Substitutions in an antibody Fv directed at an HPt domain-containing protein

The target was a histidine-containing phosphotransfer (HPt) domain-containing protein from an unclassified Mucilaginibacter.

Target sequence: MNANKPYDLTTIYAISDNNPEFLEKLLLVFTDAVSADIISLKAAANDNNWPEVGQLAHKIKPSLSHFGITSLTDVIRGLEHNSGTDSAYLKAMVNQLDNVMGNVLMGLKEEFPAVFK

Starting VH and VL, each numbered sequentially: VH: DVQLQESGPSLVKPSQTLSLTCSVTGDSITSNSWSWIRKFPGNRLEYMGFVDDDGDTYYNPSLKSRISITRDTSKNQYYLDLNSVTTEDTATYYCANDLIFYWGQGTLVTVSA VL: DIVLTQSPATLSVTPGNSVSLSCRASQSVRANLHWYQQKSHESPRLLIKYVDFPMSGIPSRFSGSGSGTDFTLSINSVETEDFGMYFCQQSEDDPYTFGGGTKLEIK

Predicted structure:
Amino acid sequence: MNANKPYDLTTIYAISDNNPEFLEKLLLVFTDAVSADIISLKAAANDNNWPEVGQLAHKIKPSLSHFGITSLTDVIRGLEHNSGTDSAYLKAMVNQLDNVMGNVLMGLKEEFPAVFK
Amino acid sequence: DVQLQESGPSLVKPSQTLSLTCSVTGDSITSNSWSWIRKFPGNRLEYMGFVDDDGDTYYNPSLKSRISITRDTSKNQYYLDLNSVTTEDTATYYCANDLIFYWGQGTLVTVSA
Amino acid sequence: DIVLTQSPATLSVTPGNSVSLSCRASQSVRANLHWYQQKSHESPRLLIKYVDFPMSGIPSRFSGSGSGTDFTLSINSVETEDFGMYFCQQSEDDPYTFGGGTKLEIK
């Protein structure tokens, strides 16, 4: 299995100032909020509500940056600024977002099992 | 350590463009998102907008037709332009990082004839 | 826009007494609520992030609580250095917004 992580916590460690309790707080806040927002984003995409998808993508984007999820940079930008883009292409981008975030959550649970029991 | 420092004119005439610079040290402008915030007389704070790590911008809708936030990655600086100012734009202007953990010292800009 | 309503607008207190400052949001901000202190002629200083987590170096007399729409900043045994303005700020939705502030002053 490749050791490459789908995230980079360098920024989160800097923000936490070597405080493990704050690191755990950030991990929980991030995963709870992003999971809920992705569920809402997928629902909006299923309804072809692309303005709402754009708003939710905008809302999620800072968390992706803070957690170093760089594989989604183009995906989240394209979902945010989706006017004029084919809906089948946008739905494929939503699937990619969902798949990568699933891998991120799995990796975080593996790395921090006491936080995500 | 990340430090932010605002610079620009302290006096601007009505109808002109208010232009400010934020110089960032201790971090690369491309590794984070960077914000502008202003504090009016009477202690009201307003979030104006940001530029993100890939150069995309967000502007408060109350300012959307007048505001521009840009950056120069070679100088590690980002900028605020606010067009068509009135005396109601008199405020202390702050630059800040995206989580608003770090603030610049602030610069008072007075809009007066 | 999410409106944050802080109360009271001014709070006069004798040093040594404890106080609570209120912040109420017009809709849920989940845990995305933060507290700042601003003393005269200084930039705002982040005190507490995500409702209840104090920044490094913040005295233990400061604490935060609440969830959803109702939030409280508590200062146990106020000291003279605590006087100034206190703002809450939400990062749940764009644009980010600040409360109108509570001025903490000596009685």
């Amino acid at each position: 299995m490749n050791a490459n992580k789908p995230y980079d916590l360098t920024t989160i460690y800097a923000i936490s100032d070597n405080n493990p309790e704050f690191l755990e707080k950030l991990l929980l806040v991030f995963t709870d909020a992003v999971s809920a927002d992705i569920i809402s984003l997928k629902a909006a995409a299923n309804d072809n509500n692309w303005p709402e998808v754009g708003q939710l993508a905008h809302k999620i984007k800072p968390s992706l940056s803070h957690f170093g999820i760089t594989s989604l940079t183009d995906v989240i930008r394209g979902l945010e600024h989706n006017s004029g883009t084919d809906s089948a292409y946008l739905k494929a981008m939503v699937n990619q977002l969902d798949n990568v975030m699933g891998n991120v959550l799995m990796g975080l649970k593996e790395e921090f099992p006491a936080v995500f029991k | 350590d990340v430090q932010l420092q605002e610079s620009g004119p302290s006096l601007v005439k009505p109808s002109q463009t208010l232009s400010l610079t934020c110089s960032v040290t201790g971090d690369s402008i491309t590794s984070n998102s960077w914000s502008w915030i202003r504090k009016f007389p009477g202690n009201r704070l307003e979030y104006m907008g940001f530029v993100d790590d890939d150069g995309d911008t967000y502007y408060n809708p109350s300012l959307k037709s007048r505001i521009s936030i840009t950056r120069d990655t070679s100088k590690n600086q980002y900028y605020l332009d606010l067009n068509s100012v009135t005396t109601e734009d008199t405020a202390t202007y702050y630059c800040a990082n995206d989580l608003i953990f770090y603030w610049g010292q602030g610069t008072l800009v007075t809009v007066s004839a | 826009d999410i409106v944050l309503t802080q109360s009271p607008a001014t709070l006069s207190v004798t040093p040594g007494n404890s106080v609570s400052l209120s912040c109420r949001a017009s809709q849920s901000v989940r845990a995305n609520l933060h507290w700042y202190q601003q003393k005269s002629h200084e930039s705002p200083r982040l005190l507490i992030k995500y409702v209840d987590f104090p920044m490094s170096g913040i005295p233990s007399r400061f604490s935060g609580s609440g969830s959803g729409t109702d939030f409280t900043l508590s200062i146990n045994s106020v000291e003279t250095e605590d006087f100034g303005m206190y703002f809450c700020q939400q990062s749940e939705d764009d644009p980010y917004t600040f409360g109108g502030g509570t001025k903490l002053e000596i009685k």

All structures and outcomes were computational predictions, and none was confirmed by experiment.

1. The first candidate carried tyrosine in place of VH Asp98, in CDR-H3. Predicted binding was greatly enhanced over the starting design, the initial reference. The aspartate had only grazed target His66, whereas the tyrosine packed against it, plausibly because an aromatic ring offers histidine a broader surface. VH Asn32, Phe50 and Asp53 also gained contact with target Ile15, Pro62 and Thr11, respectively. This candidate became the reference.

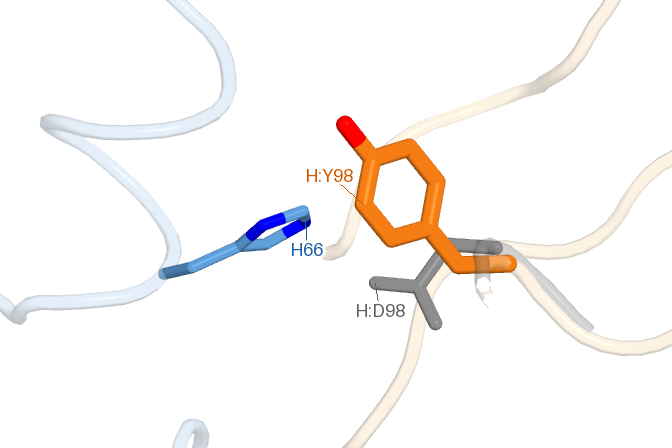
Tyrosine (orange) in place of VH Asp98 (gray) near target His66 (blue), with the old binder laid onto the new pose. Each close-up shows one of several predicted models, with close polar atoms joined by dashes; the description keeps to bonds found in a majority of the models.

2. Lysine in place of VH Asn32, in CDR-H1, was likely very detrimental to binding relative to the reference. The asparagine had rested on target Ile15, while the lysine merely brushed Ala14. VH Asp53 lost its packing on target Thr11 and Ser65, and VH Leu99 left target Phe22. A long, charged side chain probably suited this nonpolar patch poorly.

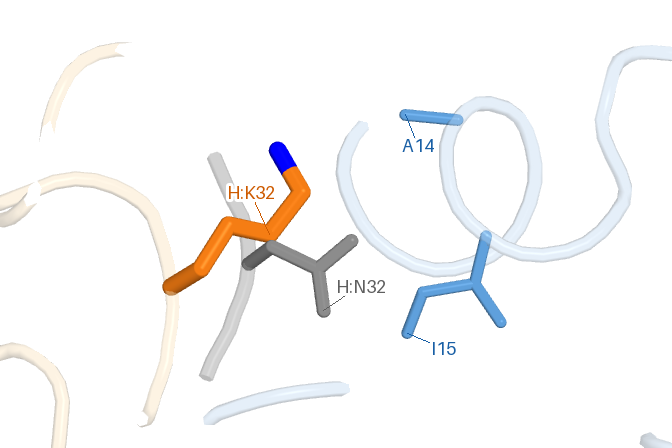
Lysine in place of VH Asn32, with target Ala14 and Ile15.

3. Tryptophan in place of VH Asp56 (CDR-H2), lysine in place of VH Tyr102 (CDR-H3) and aspartate in place of VL Asn32 (CDR-L1) made the candidate inferior to the reference in predicted binding. The tryptophan traded salt bridges with target Lys61 and Arg77 for packing on His81. The lysine lost the tyrosine's hydrogen bond to target Asp17, and the new aspartate found no stable partner. The pose also shifted, and no single substitution could be blamed.

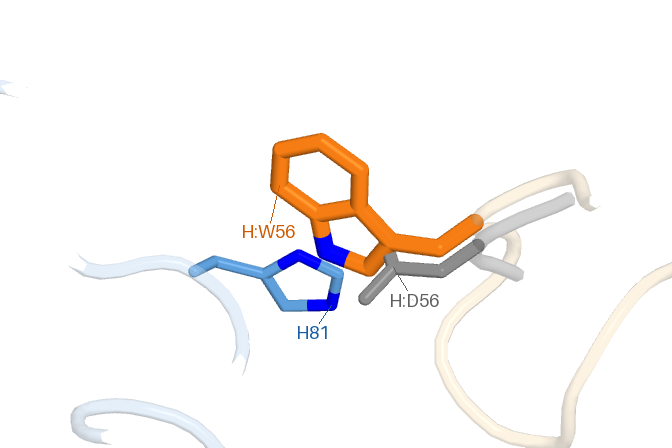
Tryptophan in place of VH Asp56 near target His81, with the old binder laid onto the new pose.

4. Here tryptophan in place of VH Phe50, in CDR-H2, was examined. Modelled binding was sharply diminished. The larger ring kept target Pro62 and reached His58, but the hydrogen bond from VH Ser33 to target His66 disappeared, as did contacts with target Ile15 and Thr11. Despite a new salt bridge from VH Asp52 to target Lys61, the extra bulk may have unsettled the surrounding fit.

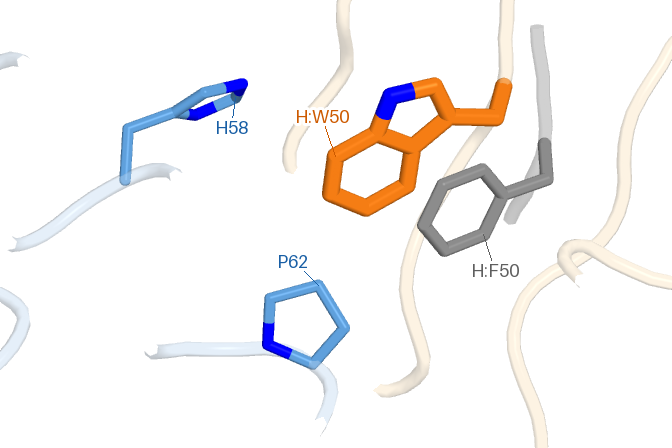
Tryptophan in place of VH Phe50, with target His58 and Pro62.

5. Glutamate in place of VH Asp56, with tyrosine in place of both VL Phe53 (CDR-L2) and VL Asp93 (CDR-L3), was predicted to be strongly detrimental to binding. The glutamate still paired with target Arg77 but no longer with Lys61. VL Tyr53 kept target Phe22 while losing Glu21 and Lys25, and VL position 93 remained marginal beside target Lys59. Either set of losses could have contributed.

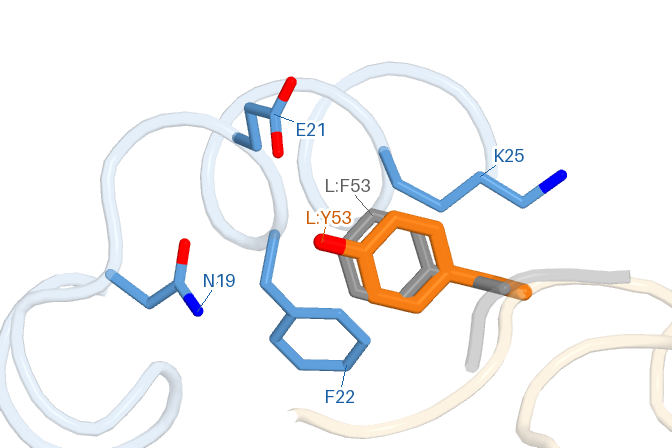
Tyrosine in place of VL Phe53, with target Asn19, Glu21, Phe22 and Lys25.

6. Histidine in place of VH Tyr58 (CDR-H2), asparagine in place of VH Tyr98 and leucine in place of VL Phe53 left expected binding far inferior to that of the reference. The original rings had covered target His58, Lys61 and Pro62; His66; and Glu21, Phe22 and Lys25, respectively. The candidate could not be placed reliably on the target, so lost aromatic packing was only a possible explanation.

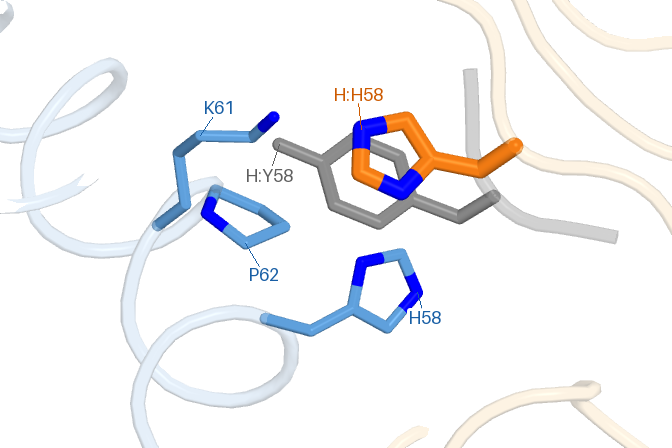
Histidine in place of VH Tyr58, with target His58, Lys61 and Pro62.

7. Arginine in place of VH Ser31, in CDR-H1, was examined next. Predicted binding was essentially unaffected, and the reference was retained. Both side chains only skimmed target Thr11, Ala14 and Ile15, suggesting a tolerant position at the rim of the interface.

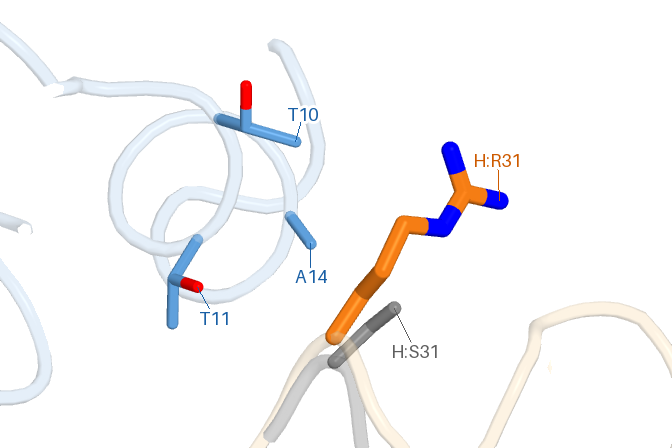
Arginine in place of VH Ser31, with target Thr10, Thr11 and Ala14.

8. Aspartate in place of VH Tyr58, serine in place of VH Tyr102 and alanine in place of VL Asp94 (CDR-L3) were together computed to be highly detrimental to binding. VH Asp58 kept target His58 but gave up Lys61 and Pro62, and the serine lost target Asp17. VL position 94 made no lasting contact before or after. The short replacements probably could not span the gaps that the tyrosines had filled.

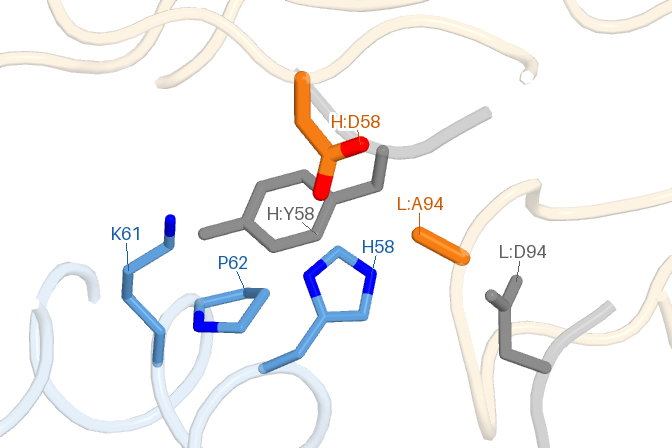
Aspartate in place of VH Tyr58 and alanine in place of VL Asp94, with target His58, Lys61 and Pro62.

9. Arginine in place of VH Ser31, with valine in place of VH Leu99 and leucine in place of VH Ile100 in CDR-H3, made the candidate superior in predicted binding. The arginine stayed peripheral, and position 100 remained without a stable target partner. The valine kept target Phe22 but relinquished Ile15 and Leu26. These contacts did not explain the gain. The arginine's neutrality on its own pointed to the CDR-H3 pair or a joint effect. All three substitutions entered the reference.

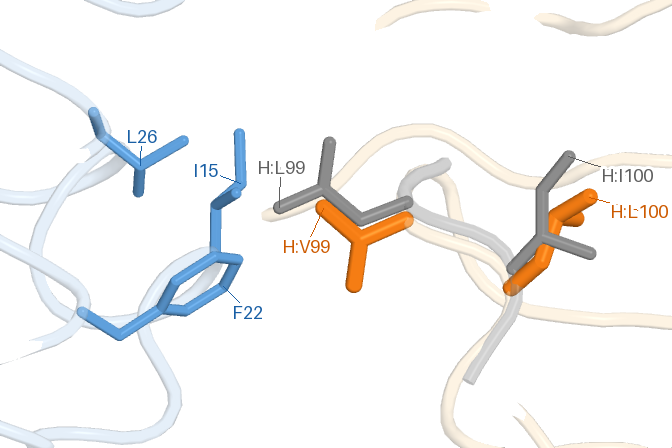
Valine in place of VH Leu99 and leucine in place of VH Ile100, with target Ile15, Phe22 and Leu26.

10. This candidate carried tyrosine in place of VH Asp56. Computed binding was greatly diminished. The ring still lay against target Lys61, but the salt bridges to Lys61 and Arg77 were gone, and VH Asp53 no longer packed on target Ser65. Lost charge or added bulk could have been responsible; this candidate alone did not separate them.

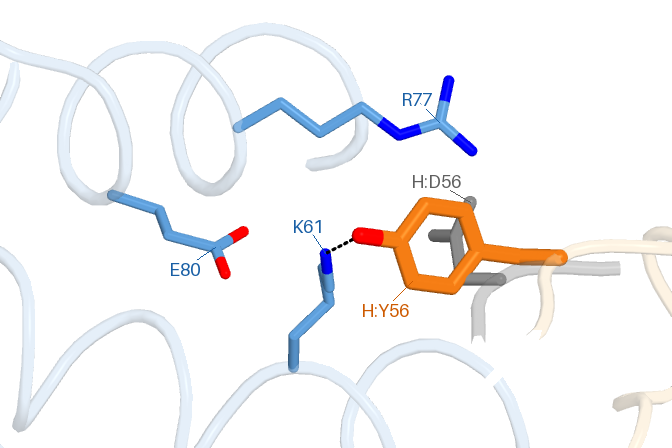
Tyrosine in place of VH Asp56, with target Lys61, Arg77 and Glu80.

11. Asparagine in place of VH Asp56 was predicted to be neutral for binding and was not carried forward. It also forfeited both salt bridges while staying against target Lys61, but the other contacts held. Because asparagine is uncharged and close to aspartate in size, compactness appeared to matter more here than charge.

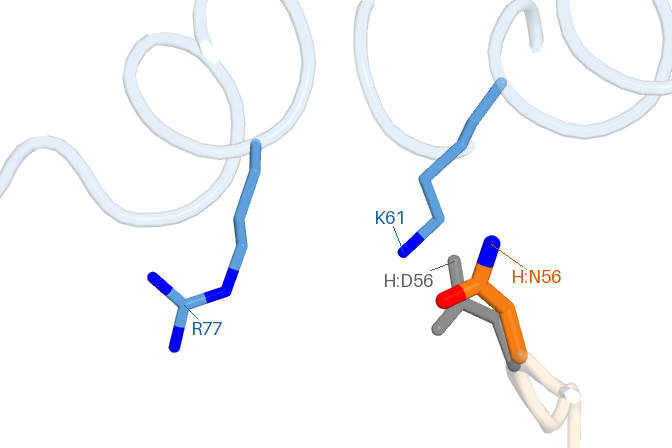
Asparagine in place of VH Asp56, with target Lys61 and Arg77.

12. Leucine in place of VH Tyr102 made the candidate far inferior to the reference in modelled binding. The tyrosine had both packed against target Asp17 and hydrogen-bonded to it; leucine, lacking a ring and a hydroxyl, did neither. Hydrogen bonds from VH Ser33 to target His66 and from VH Asp53 to target Thr11 also vanished, suggesting that the tyrosine helped to seat VH as a whole.

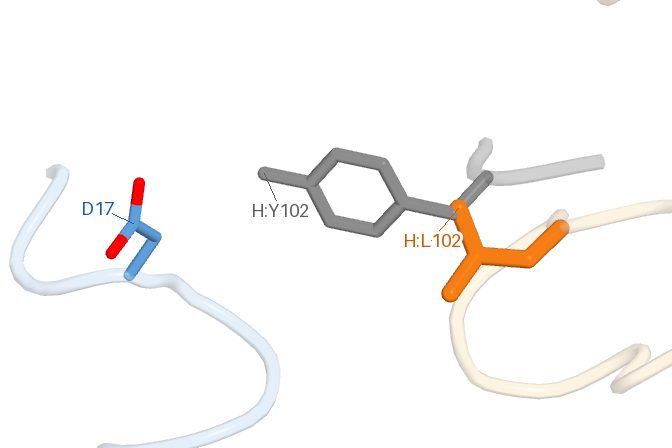
Leucine in place of VH Tyr102, with target Asp17.

13. Here leucine in place of VH Ser33 (CDR-H1), threonine in place of VH Asp53 (CDR-H2) and tryptophan in place of VH Tyr58 were examined. Predicted binding was diminished. The leucine exchanged a hydrogen bond to target His66 for packing on Pro62, Ser65 and His66, and the threonine lost hydrogen bonds to target Thr11 and Ser65. The tryptophan hydrogen-bonded to target His58 but left Lys61 and Pro62, while VH Tyr102 parted from target Asp17. The new contacts apparently did not repay these losses.

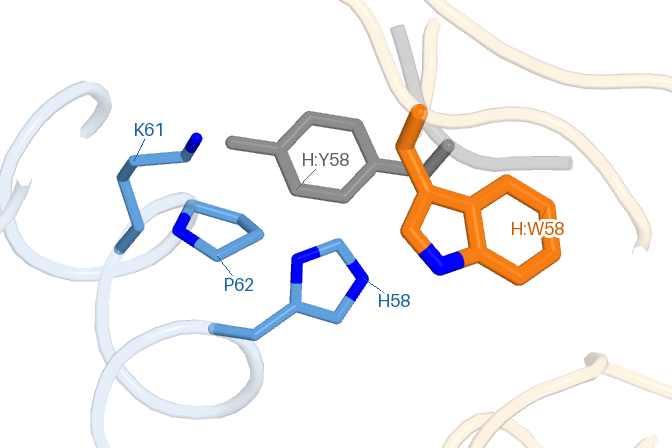
Tryptophan in place of VH Tyr58, with target His58, Lys61 and Pro62.

14. Tyrosine in place of both VL Asn32 and VL Asp94, with alanine in place of VL Ser56 (CDR-L2), was expected to be beneficial for binding. Where their predecessors had hardly reached the target, VL Tyr32 lay against target Val29 and Ala33, and VL Tyr94 against target His58. The alanine only grazed target Asn19. The rings plausibly filled unused space, although no substitution was isolated. This candidate became the reference.

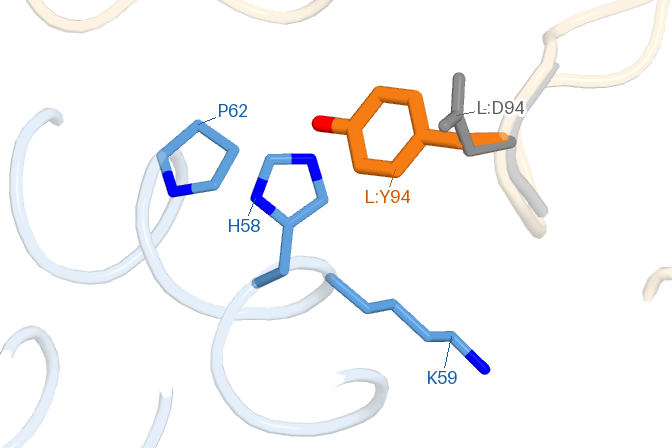
Tyrosine in place of VL Asp94, with target His58, Lys59 and Pro62.

15. Methionine in place of both VH Phe50 and VH Tyr58, with tyrosine in place of VL Phe53, left predicted binding far inferior to that of the reference. Neither methionine retained target Pro62, and VH Asp56 lost its hold on target Lys61. VL Tyr53 preserved its predecessor's packing and added hydrogen bonds to target Asn19 and the Phe22 backbone. The contacts thus suggested that flexible chains were poor replacements for the VH rings.

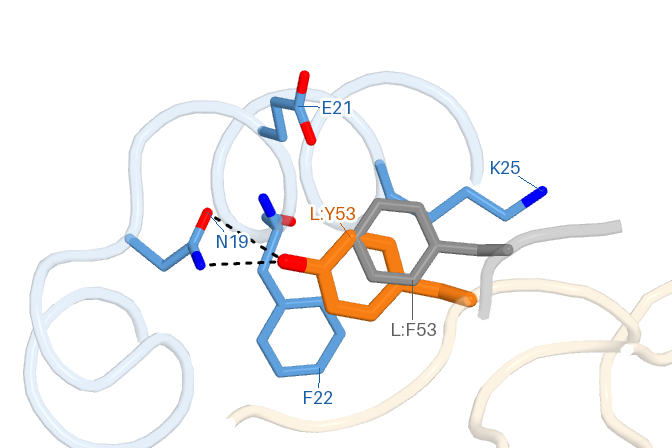
Tyrosine in place of VL Phe53, with target Asn19, Glu21, Phe22 and Lys25.

16. This candidate combined serine in place of VL Arg30 (CDR-L1), glutamine in place of VL Tyr32 and valine in place of VL Tyr50 (CDR-L2). Modelled binding was severely diminished. The serine lost the arginine's salt bridge to target Asp37 and its hydrogen bond to the Ala33 backbone. The glutamine scarcely reached target Val29 and Ala33, and the valine kept target Lys25 and Val29 but not Phe22 or Leu26. Together they probably left too much of this helical surface uncovered.

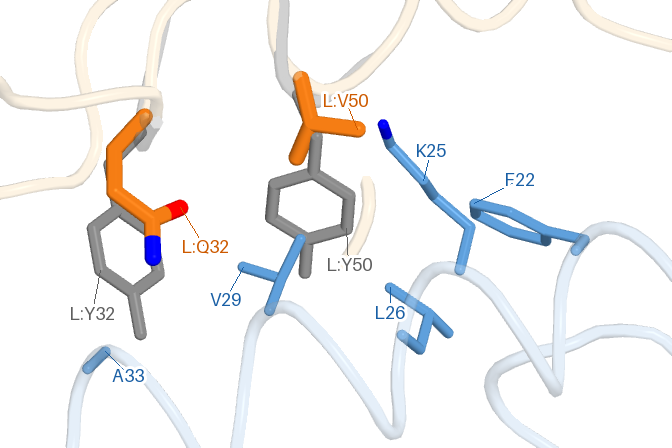
Valine in place of VL Tyr50 and glutamine in place of VL Tyr32, with target Phe22, Lys25, Leu26, Val29 and Ala33.

Candidate 14 was the best overall, with a confidently modelled interface and far better predicted binding than the start. It carried VH Arg31, Tyr98, Val99 and Leu100, and VL Tyr32, Ala56 and Tyr94.

Final sequences: VH: DVQLQESGPSLVKPSQTLSLTCSVTGDSITRNSWSWIRKFPGNRLEYMGFVDDDGDTYYNPSLKSRISITRDTSKNQYYLDLNSVTTEDTATYYCANYVLFYWGQGTLVTVSA VL: DIVLTQSPATLSVTPGNSVSLSCRASQSVRAYLHWYQQKSHESPRLLIKYVDFPMAGIPSRFSGSGSGTDFTLSINSVETEDFGMYFCQQSEDYPYTFGGGTKLEIK

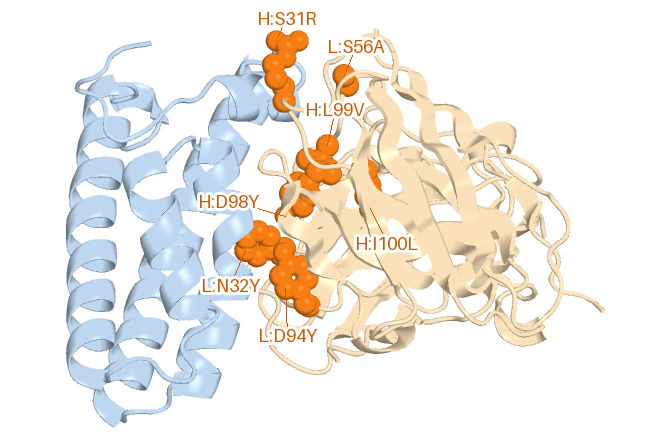
The final complex, with the target in pale blue, the binder in pale orange and side chains differing from the start as orange spheres.

Overall, the predictions favored aromatic side chains laid against the target's helices, supported by hydrogen bonds. Single substitutions gave the clearest evidence: in VH, tyrosine was preferred at 98 against target His66, tyrosine at 102 against the target's loop residue Asp17, and phenylalanine at 50 against target Pro62. VH position 56, beside target Lys61, suited a compact aspartate or asparagine. Combined substitutions gave less direct support to VH Tyr58 and VL Tyr94 around target His58, and to VL Tyr32, Tyr50 and Phe53 along target Glu21 to Ala33. The same held for the hydrogen bonds of VH Ser33 and Asp53 and the salt bridge from VL Arg30 to target Asp37. The predictions disfavored extra bulk at VH 50 or 56, lysine at VH 32, and smaller or more flexible replacements for the interface rings, even where new contacts formed elsewhere.